# Nanobody variants against peptide deformylase

The target was peptide deformylase from Eubacteriales.

Target sequence: MVRPIVKDKFLLSQKSAPADKNDLQTAQDMVETIAAHAEECVGMAANMIGVLKRIIVFQDLNRYIVMINPVIKWASPETYETNEGCLCHEGAKNVTRHEEIDVEFLDMRMKKCRVKYSGITAEIIQHEMDHLEGILI

Starting nanobody, numbered sequentially rather than by an antibody scheme: QVQLQESGGGLVQPGGSLRLSCAASGSISSINSMGWYRQAPGKQREPVAISTSDGSTIYAEPVKGRFTISRDNAQNKVYLQMNSLKPEDTAVYYCWLLDMVELEESWGQGTQVTVSS

Modelled complex:
């Protein structure tokens, strides 16, 4: 199901709680919602559809990647400055991002995965994980 | 793995109608979304109409009230009825499928729709 994008700053500023198997429908809705916004959206956290659970989704080529309870286990000392926007609010903000990250998460089968990311994908993951902490970016 | 074949494009006068059809074949999960995207010259590909995995329909604002998406799940086909066509609807229209088990999208080769007097 495609869900409405949340603009309420109070809800978006809340920290998200751990997700479990009962939240898998939310992850499916996030995938369909991001596909419906493909011309303007490359990643999404669950709070952007009003669900305060630790789920992020992003597109990688022709595939959607779902990360449940993602944790950055390692981040490179090398960082860079960038300017990022979000569907939930107007404008963009300058942020500092790590060049590489090592992420541990659960997939849609609740199976543990650990993957290293760099480049734009690493930036997208870090952006969406900020939403899980209630950071408005 | 998944093949999408569009048909029904062509040249039509402003105010006219066209019906696009798309047949999906190959290894398709029973849970999927299908729809239509379009790309006009010099523009990014954009969603037009989507039939979600739960049967809900979503339309882009410029086509609401003029276009209707429908599906035949038994035959894995999706249709786009386009009425009251305008010159700004001129684009290549792509059939799209999102497999909700594999989380993988597939695209057709596209069919040209031209609205011109």
């Amino acid at each position: 199901m495609v869900r409405p994008i949340v603009k309420d700053k109070f809800l978006l500023s809340q920290k998200s709680a751990p997700a479990d198997k009962n939240d898998l429908q939310t992850a499916q809705d996030m995938v369909e919602t991001i596909a419906a916004h493909a011309e303007e959206c490359v990643g999404m956290a669950a709070n952007m559809i009003g669900v305060l659970k630790r789920i992020i989704v992003f597109q990688d080529l022709n595939r959607y990647i779902v990360m449940i309870n993602p944790v950055i286990k390692w981040a490179s000392p090398e960082t860079y400055e960038t300017n990022e926007g979000c569907l939930c609010h107007e404008g963009a903000k300058n942020v500092t991002r790590h060049e590489e990250i090592d992420v541990e998460f659960l997939d849609m089968r609740m199976k543990k995965c650990r993957v290293k990311y760099s480049g734009i994908t690493a930036e997208i993951i870090q952006h969406e994980m900020d939403h899980l902490e209630g950071i408005l970016i | 793995q998944v093949q999408l074949q569009e048909s029904g494009g062509g040249l039509v006068q402003p105010g006219g109608s066209l019906r696009l059809s798309c047949a999906a074949s190959g290894s398709i999960s029973s849970i999927n979304s299908m729809g239509w995207y379009r790309q006009a010259p010099g523009k990014q590909r954009e969603p037009v109409a989507i039939s979600t995995s739960d049967g809900s329909t979503i339309y882009a604002e410029p086509v609401k009230g003029r276009f209707t998406i429908s599906r035949d799940n038994a035959q894995n086909k999706v249709y786009l009825q386009m009425n009251s066509l305008k010159p700004e609807d001129t684009a290549v229209y792509y059939c799209w499928l999102l497999d909700m088990v594999e989380l993988e999208e597939s695209w057709g080769q596209g069919t040209q729709v031209t609205v011109s007097s």

Every structure and binding outcome described here was computed, and none was measured.

## 1. Ile58Val

Replacing Ile58 with valine in the binder's CDR2 gave a predicted gain, and this variant became the best design so far. Both side chains rested against Val2, near the target's N-terminus. Valine keeps the branched, hydrophobic character of isoleucine with one carbon fewer, so it may have fitted this spot more comfortably. The contact partner was the same, however, and does not by itself explain the gain.

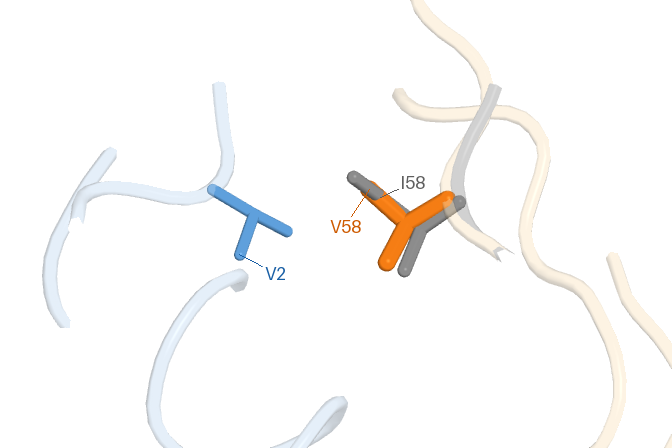
Ile58Val beside target Val2, with the old side chain in gray, the new one in orange and the target in blue. Throughout, dashed lines are the polar contacts of just the one model drawn; only those that persist from model to model count as bonds in the text.

## 2. Asp54Tyr and Glu102Leu

Combining Asp54Tyr in CDR2 with Glu102Leu in CDR3 made predicted binding much weaker, and neither replacement was kept. Binder Asp54 had lain against target Met1, while Glu102 had formed a backbone hydrogen bond with target Arg63.

The variant could not be placed reliably on the target, so its new contacts are unknown. A bulky ring may have crowded the target's N-terminus, or removing a negative charge near Arg63 may have cost some attraction. The two effects could not be separated.

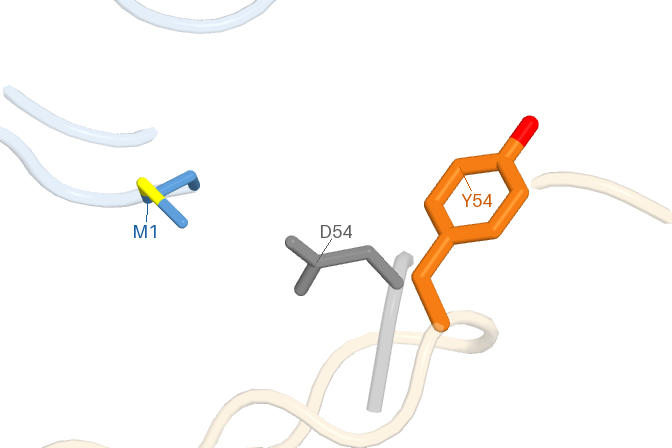
Asp54Tyr near target Met1, with the variant superimposed on the earlier design's pose.

## 3. Ser53Gly, Leu98Ile, Glu104Thr and Glu105Asn

Ser53Gly in CDR2, together with Leu98Ile, Glu104Thr and Glu105Asn in CDR3, produced a large predicted loss, and the set was dropped. In the best design so far, Ser53 made side-chain and backbone hydrogen bonds to target Glu32, and Leu98 leaned on target Tyr64. Binder Glu104 hydrogen-bonded to target Asn62 and formed a salt bridge with Arg63. Its neighbor Glu105 hydrogen-bonded to target Gln59 and paired backbone to backbone with Asn62.

No dependable binding mode emerged afterward. Glycine has no hydroxyl and threonine cannot form a salt bridge, so polar anchors on two loops were probably weakened at once.

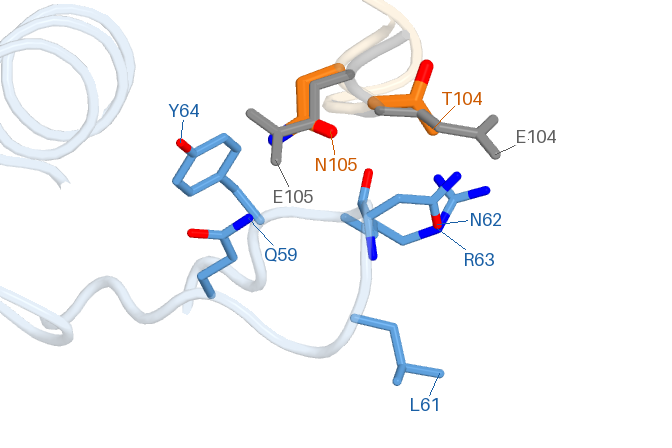
Glu105Asn and Glu104Thr with target Gln59, Leu61, Asn62, Arg63 and Tyr64.

## 4. Ile50Arg

The single CDR2 replacement Ile50Arg was predicted to be severely damaging, so isoleucine stayed. Ile50 had sat against Ala36 on a target helix. Arginine still touched Ala36 and added a hydrogen bond to the backbone of target Ala35, but binder Trp96 lost its contact with that same Ala35.

These alanines offer a small nonpolar surface with no charge to complement an arginine. The long, charged side chain probably disturbed the close packing there, at a cost that the new hydrogen bond could not repay.

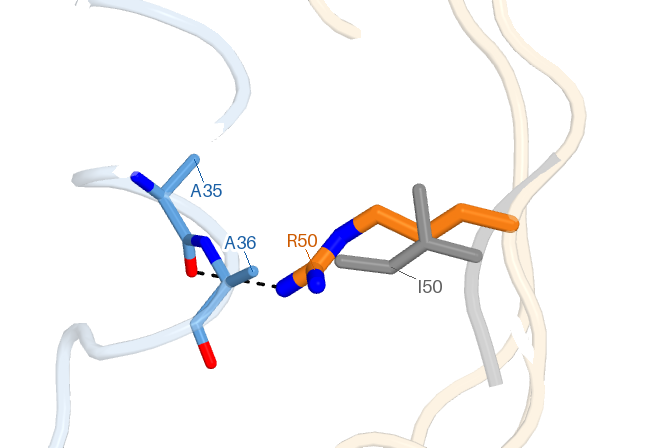
Ile50Arg next to target Ala35 and Ala36.

## 5. Glu102Gln and Glu104His

Predicted binding was far weaker with Glu102Gln and Glu104His in CDR3, and both were discarded. Gln102 preserved the backbone hydrogen bond to target Arg63. His104, like the glutamate before it, hydrogen-bonded to target Asn62 and lay against Asn62 and Arg63.

What disappeared was the salt bridge from position 104 to Arg63. Since both replacements removed a negative charge near that arginine, poorer electrostatic attraction is a reasonable inference, although neither was tested alone.

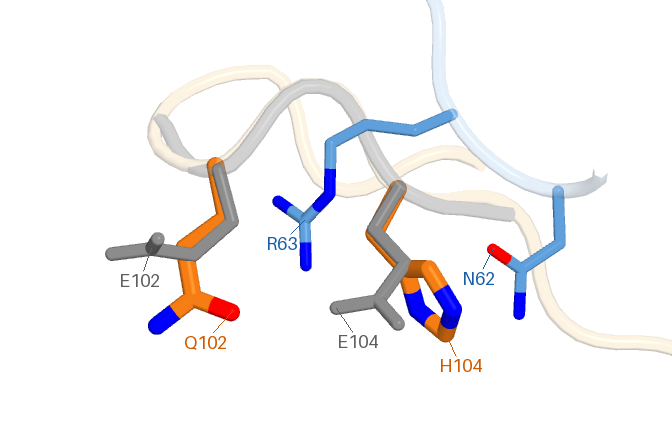
Glu104His and Glu102Gln alongside target Asn62 and Arg63.

## 6. Val58Ile and Leu98Trp

Val58Ile in CDR2 and Leu98Trp in CDR3 together brought a large predicted loss, leaving the best design so far unchanged. Binder Val58 had contacted target Val2, and Leu98 had contacted target Tyr64. The new complex was too uncertain to read contacts from.

Restoring isoleucine undid the first variant's predicted gain, but this loss was larger than that gain. Tryptophan therefore probably contributed, perhaps because its double ring did not fit the space beside Tyr64.

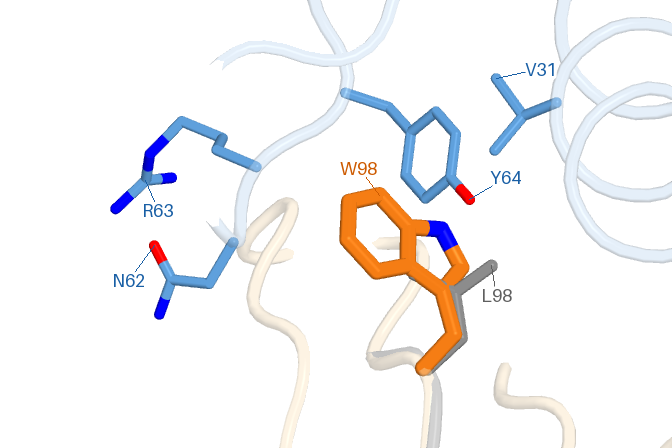
Leu98Trp overlaid on the earlier design's pose, with target Val31, Asn62, Arg63 and Tyr64.

## 7. Ser53Asp, Val58Leu, Glu104Asp and Glu105Asp

This variant joined Ser53Asp and Val58Leu in CDR2 to Glu104Asp and Glu105Asp in CDR3. It was predicted to be highly damaging and was not carried forward.

With no trustworthy placement of the binder, only the old contacts offer clues. Ser53 had hydrogen-bonded to target Glu32, where an aspartate would face a like charge. Shortening the two glutamates preserved their charge but may have left them unable to reach target Gln59, Asn62 and Arg63. Leucine also changed the shape presented to target Val2. Any of these could have mattered.

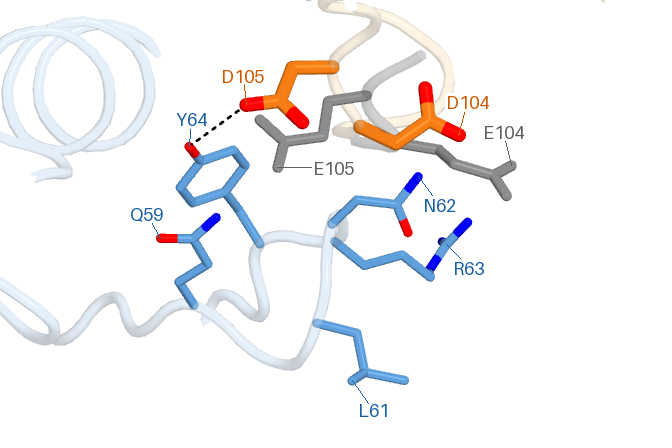
Glu105Asp and Glu104Asp with target Gln59, Leu61, Asn62, Arg63 and Tyr64.

## 8. Glu102Asp and Leu103Ala

The adjacent CDR3 replacements Glu102Asp and Leu103Ala weakened predicted binding sharply and were rejected. Binder Leu103 had bridged two parts of the target, touching Val31 on the helix and Tyr64 and Val66 on a strand. It also shared a backbone hydrogen bond with Tyr64, next to the one between Glu102 and target Arg63.

The prediction did not settle on a convincing complex. Alanine can make the same backbone bond, but its methyl group would leave much of that hydrophobic patch uncovered. This is a plausible cause, though the shorter acid at 102 may have shared in it.

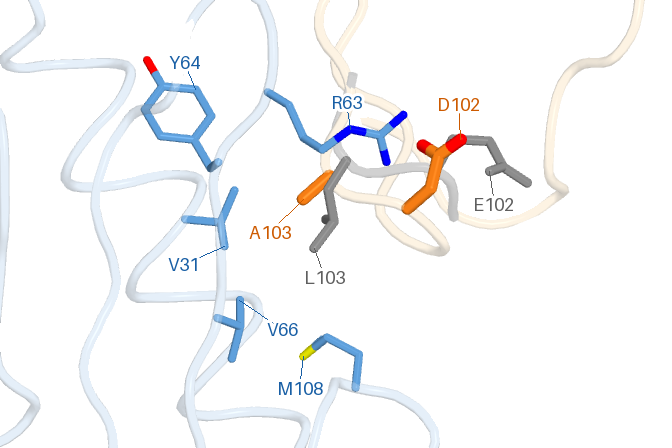
Leu103Ala and Glu102Asp among target Val31, Arg63, Tyr64, Val66 and Met108.

## 9. Ser53Arg and Leu98Phe

Pairing Ser53Arg in CDR2 with Leu98Phe in CDR3 led to a large predicted loss, so both original residues remained. Ser53 had supplied hydrogen bonds to target Glu32 and Leu98 a nonpolar contact with target Tyr64. Their successors could not be positioned with any certainty.

On paper, arginine complements a glutamate and phenylalanine can stack on a tyrosine. Both are larger than the residues they replaced, however, and limited room at one or both sites may have outweighed that chemistry.

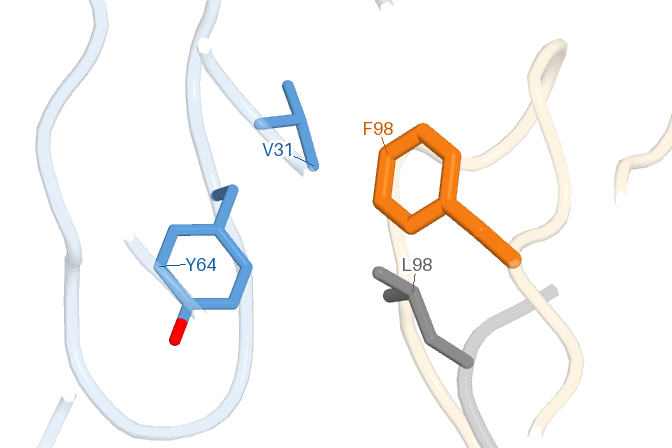
Leu98Phe near target Val31 and Tyr64.

## 10. Ser33Ala and Glu105Ser

With Ser33Ala in CDR1 and Glu105Ser in CDR3, predicted binding was weaker, and the pair was set aside. Ala33 lacked the hydroxyl that had hydrogen-bonded to target Glu32 and only grazed that residue. Ser105 kept the backbone pairing with target Asn62 and added a bond to its backbone, but gave up the packing against Asn62 and the hydrogen bond to Gln59.

Elsewhere, binder Thr52 gained a contact with target Val2, and binder Trp107 gained a hydrogen bond to Asn62 while Glu104 lost its own. The additions apparently did not make up for the losses.

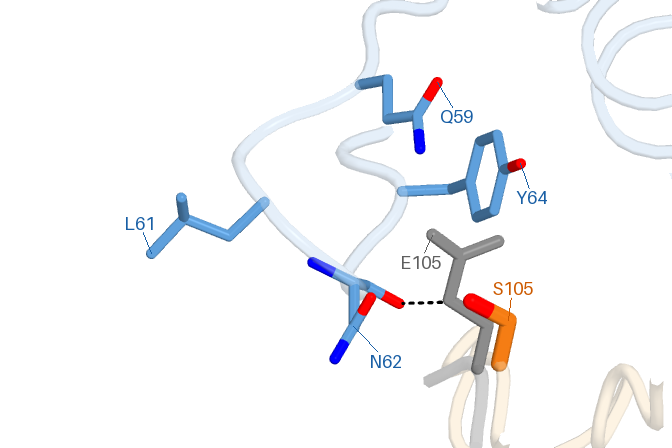
Glu105Ser with target Gln59, Leu61, Asn62 and Tyr64.

## 11. Met34Val, Ser56Thr, Glu102Thr and Glu105Gln

Met34Val in CDR1, Ser56Thr in CDR2, and Glu102Thr and Glu105Gln in CDR3 were jointly predicted to be advantageous. All four entered the best design so far.

Positions 34 and 56 had no consistent target contact before or after. Thr102 merely brushed target Arg63, without the earlier backbone bond. Gln105 no longer bonded to target Gln59, but it kept the backbone pairing with Asn62, added another backbone hydrogen bond there and shifted its packing to Tyr64. Framework Glu46 came against target Glu39, while binder Met100 lost contact with target Val31 and Glu104 with Asn62.

Neutral glutamine may suit the surface by Tyr64, but no single replacement can take the credit. The Gln59 bond was evidently dispensable here, which hints that losing the Ser33 hydroxyl mattered in variant 10.

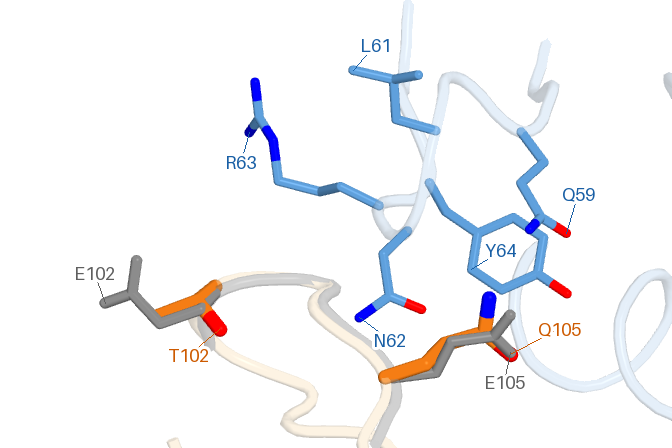
Glu105Gln and Glu102Thr with target Gln59, Leu61, Asn62, Arg63 and Tyr64.

## 12. Thr52His

On its own, Thr52His in CDR2 caused a large predicted loss, and threonine was retained. Thr52 had nestled against target Met1 and Glu32, whereas histidine touched Val2 and Glu32. Next door, binder Ser53 lost its backbone hydrogen bond to Glu32, and binder Asp54 ended up close to that negatively charged residue.

The larger ring seems to have displaced the loop, trading a hydrogen bond for charge repulsion. A replacement can thus stay in contact with the target while spoiling its neighbors' interactions.

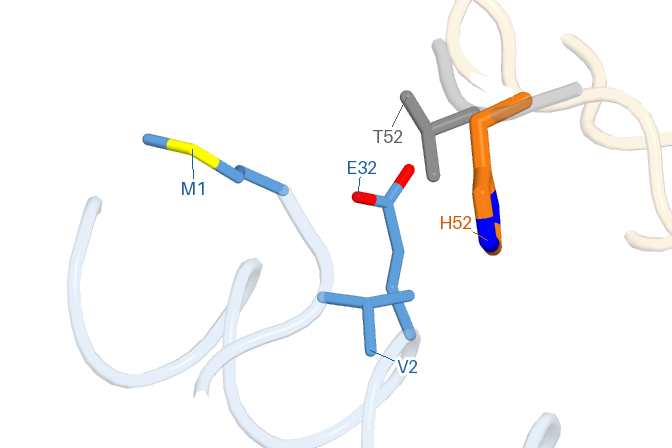
Thr52His beside target Met1, Val2 and Glu32.

## 13. Leu98Asn and Leu103Tyr

Leu98Asn and Leu103Tyr, both in CDR3, left predicted binding much weaker and were not adopted. Both leucines had pressed against target Tyr64, with Leu103 also touching Val31 and pairing with the Tyr64 backbone.

No credible arrangement of the complex was obtained. Asparagine would bring a polar amide into this hydrophobic cluster, and tyrosine would need more room than leucine, so either could have disrupted it.

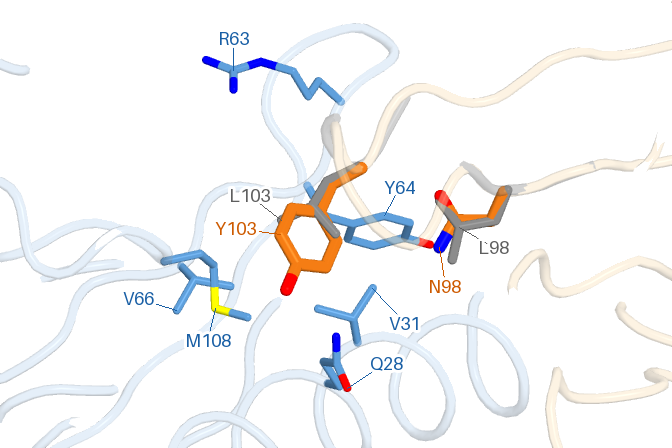
Leu103Tyr and Leu98Asn placed on the earlier design's pose, with target Gln28, Val31, Arg63, Tyr64, Val66 and Met108.

## 14. Ser30Asp and Asn32His

The CDR1 replacements Ser30Asp and Asn32His made predicted binding stronger, and both were carried into the best design so far. Neither position held a persistent contact with the target, before or after. The visible difference lay in CDR3, where Met100 regained its contact with target Val31. An indirect effect on loop shape is possible, but the contacts do not establish a mechanism.

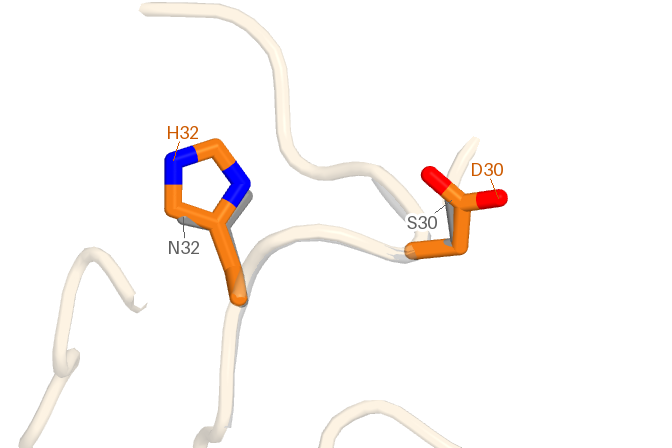
Ser30Asp and Asn32His on the binder, with no target residue near enough to be drawn.

## 15. Leu98Ile

Tried alone, Leu98Ile in CDR3 was predicted to be damaging, so leucine stayed. Both isomers contacted target Tyr64, leaving no lost interaction to explain the result. Isoleucine branches closer to the backbone, which may have altered the fit against the ring or the local conformation. Matching size and hydrophobicity was apparently not enough here.

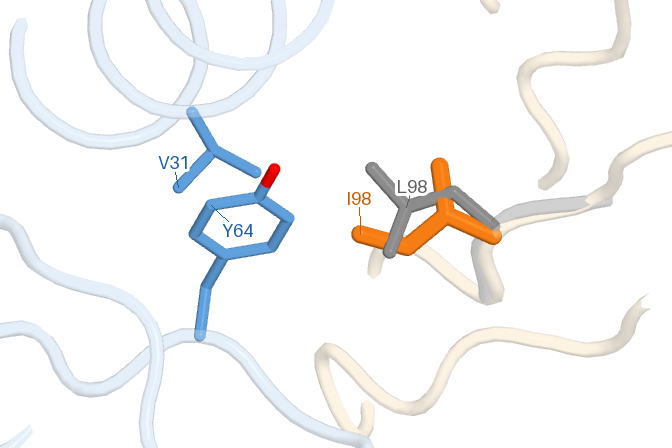
Leu98Ile near target Val31 and Tyr64.

## The best design and what the target wants

Variant 14 was the best design overall, with a confidently modelled interface and a large predicted gain over the start. It carried Ser30Asp, Asn32His, Met34Val, Ser56Thr, Ile58Val, Glu102Thr and Glu105Gln.

Final sequence: QVQLQESGGGLVQPGGSLRLSCAASGSISDIHSVGWYRQAPGKQREPVAISTSDGTTVYAEPVKGRFTISRDNAQNKVYLQMNSLKPEDTAVYYCWLLDMVTLEQSWGQGTQVTVSS

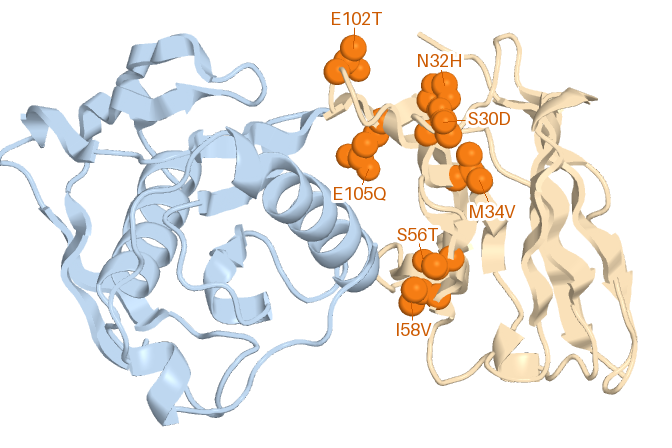
The whole final complex, with the target in pale blue, the binder in pale orange and side chains that differ from the start as orange spheres.

The predictions favor a hydrophobic CDR3 center of Leu98, Met100 and Leu103, covering target Val31, Tyr64 and Val66. Every variant that changed either leucine fared worse, although only Leu98Ile was isolated. Beside this center, they favor backbone hydrogen bonds from binder positions 103 and 105 to target Tyr64 and Asn62, with glutamine suitable at 105. Glutamate remained the preferred residue at 104, next to target Arg63, though the final model showed packing there without a salt bridge.

Around target Glu32, the predictions favor small hydroxyl-bearing residues: binder Ser33, Thr52 and Ser53. Target Ala35 and Ala36 suit nonpolar packing from Trp96, Ile50 and Pro47, plus a hydrogen bond from Tyr37 to the Ala35 backbone. Framework Glu46 and Pro47 meet target Glu39, and a compact valine at 58 suits target Val2.

The predictions argue against extra bulk at binder positions 52, 53 and 98, arginine at 50, an acid facing target Glu32, and shrinking or enlarging Leu103. The warnings at 50 and 52 are the firmest of these, because they came from single replacements.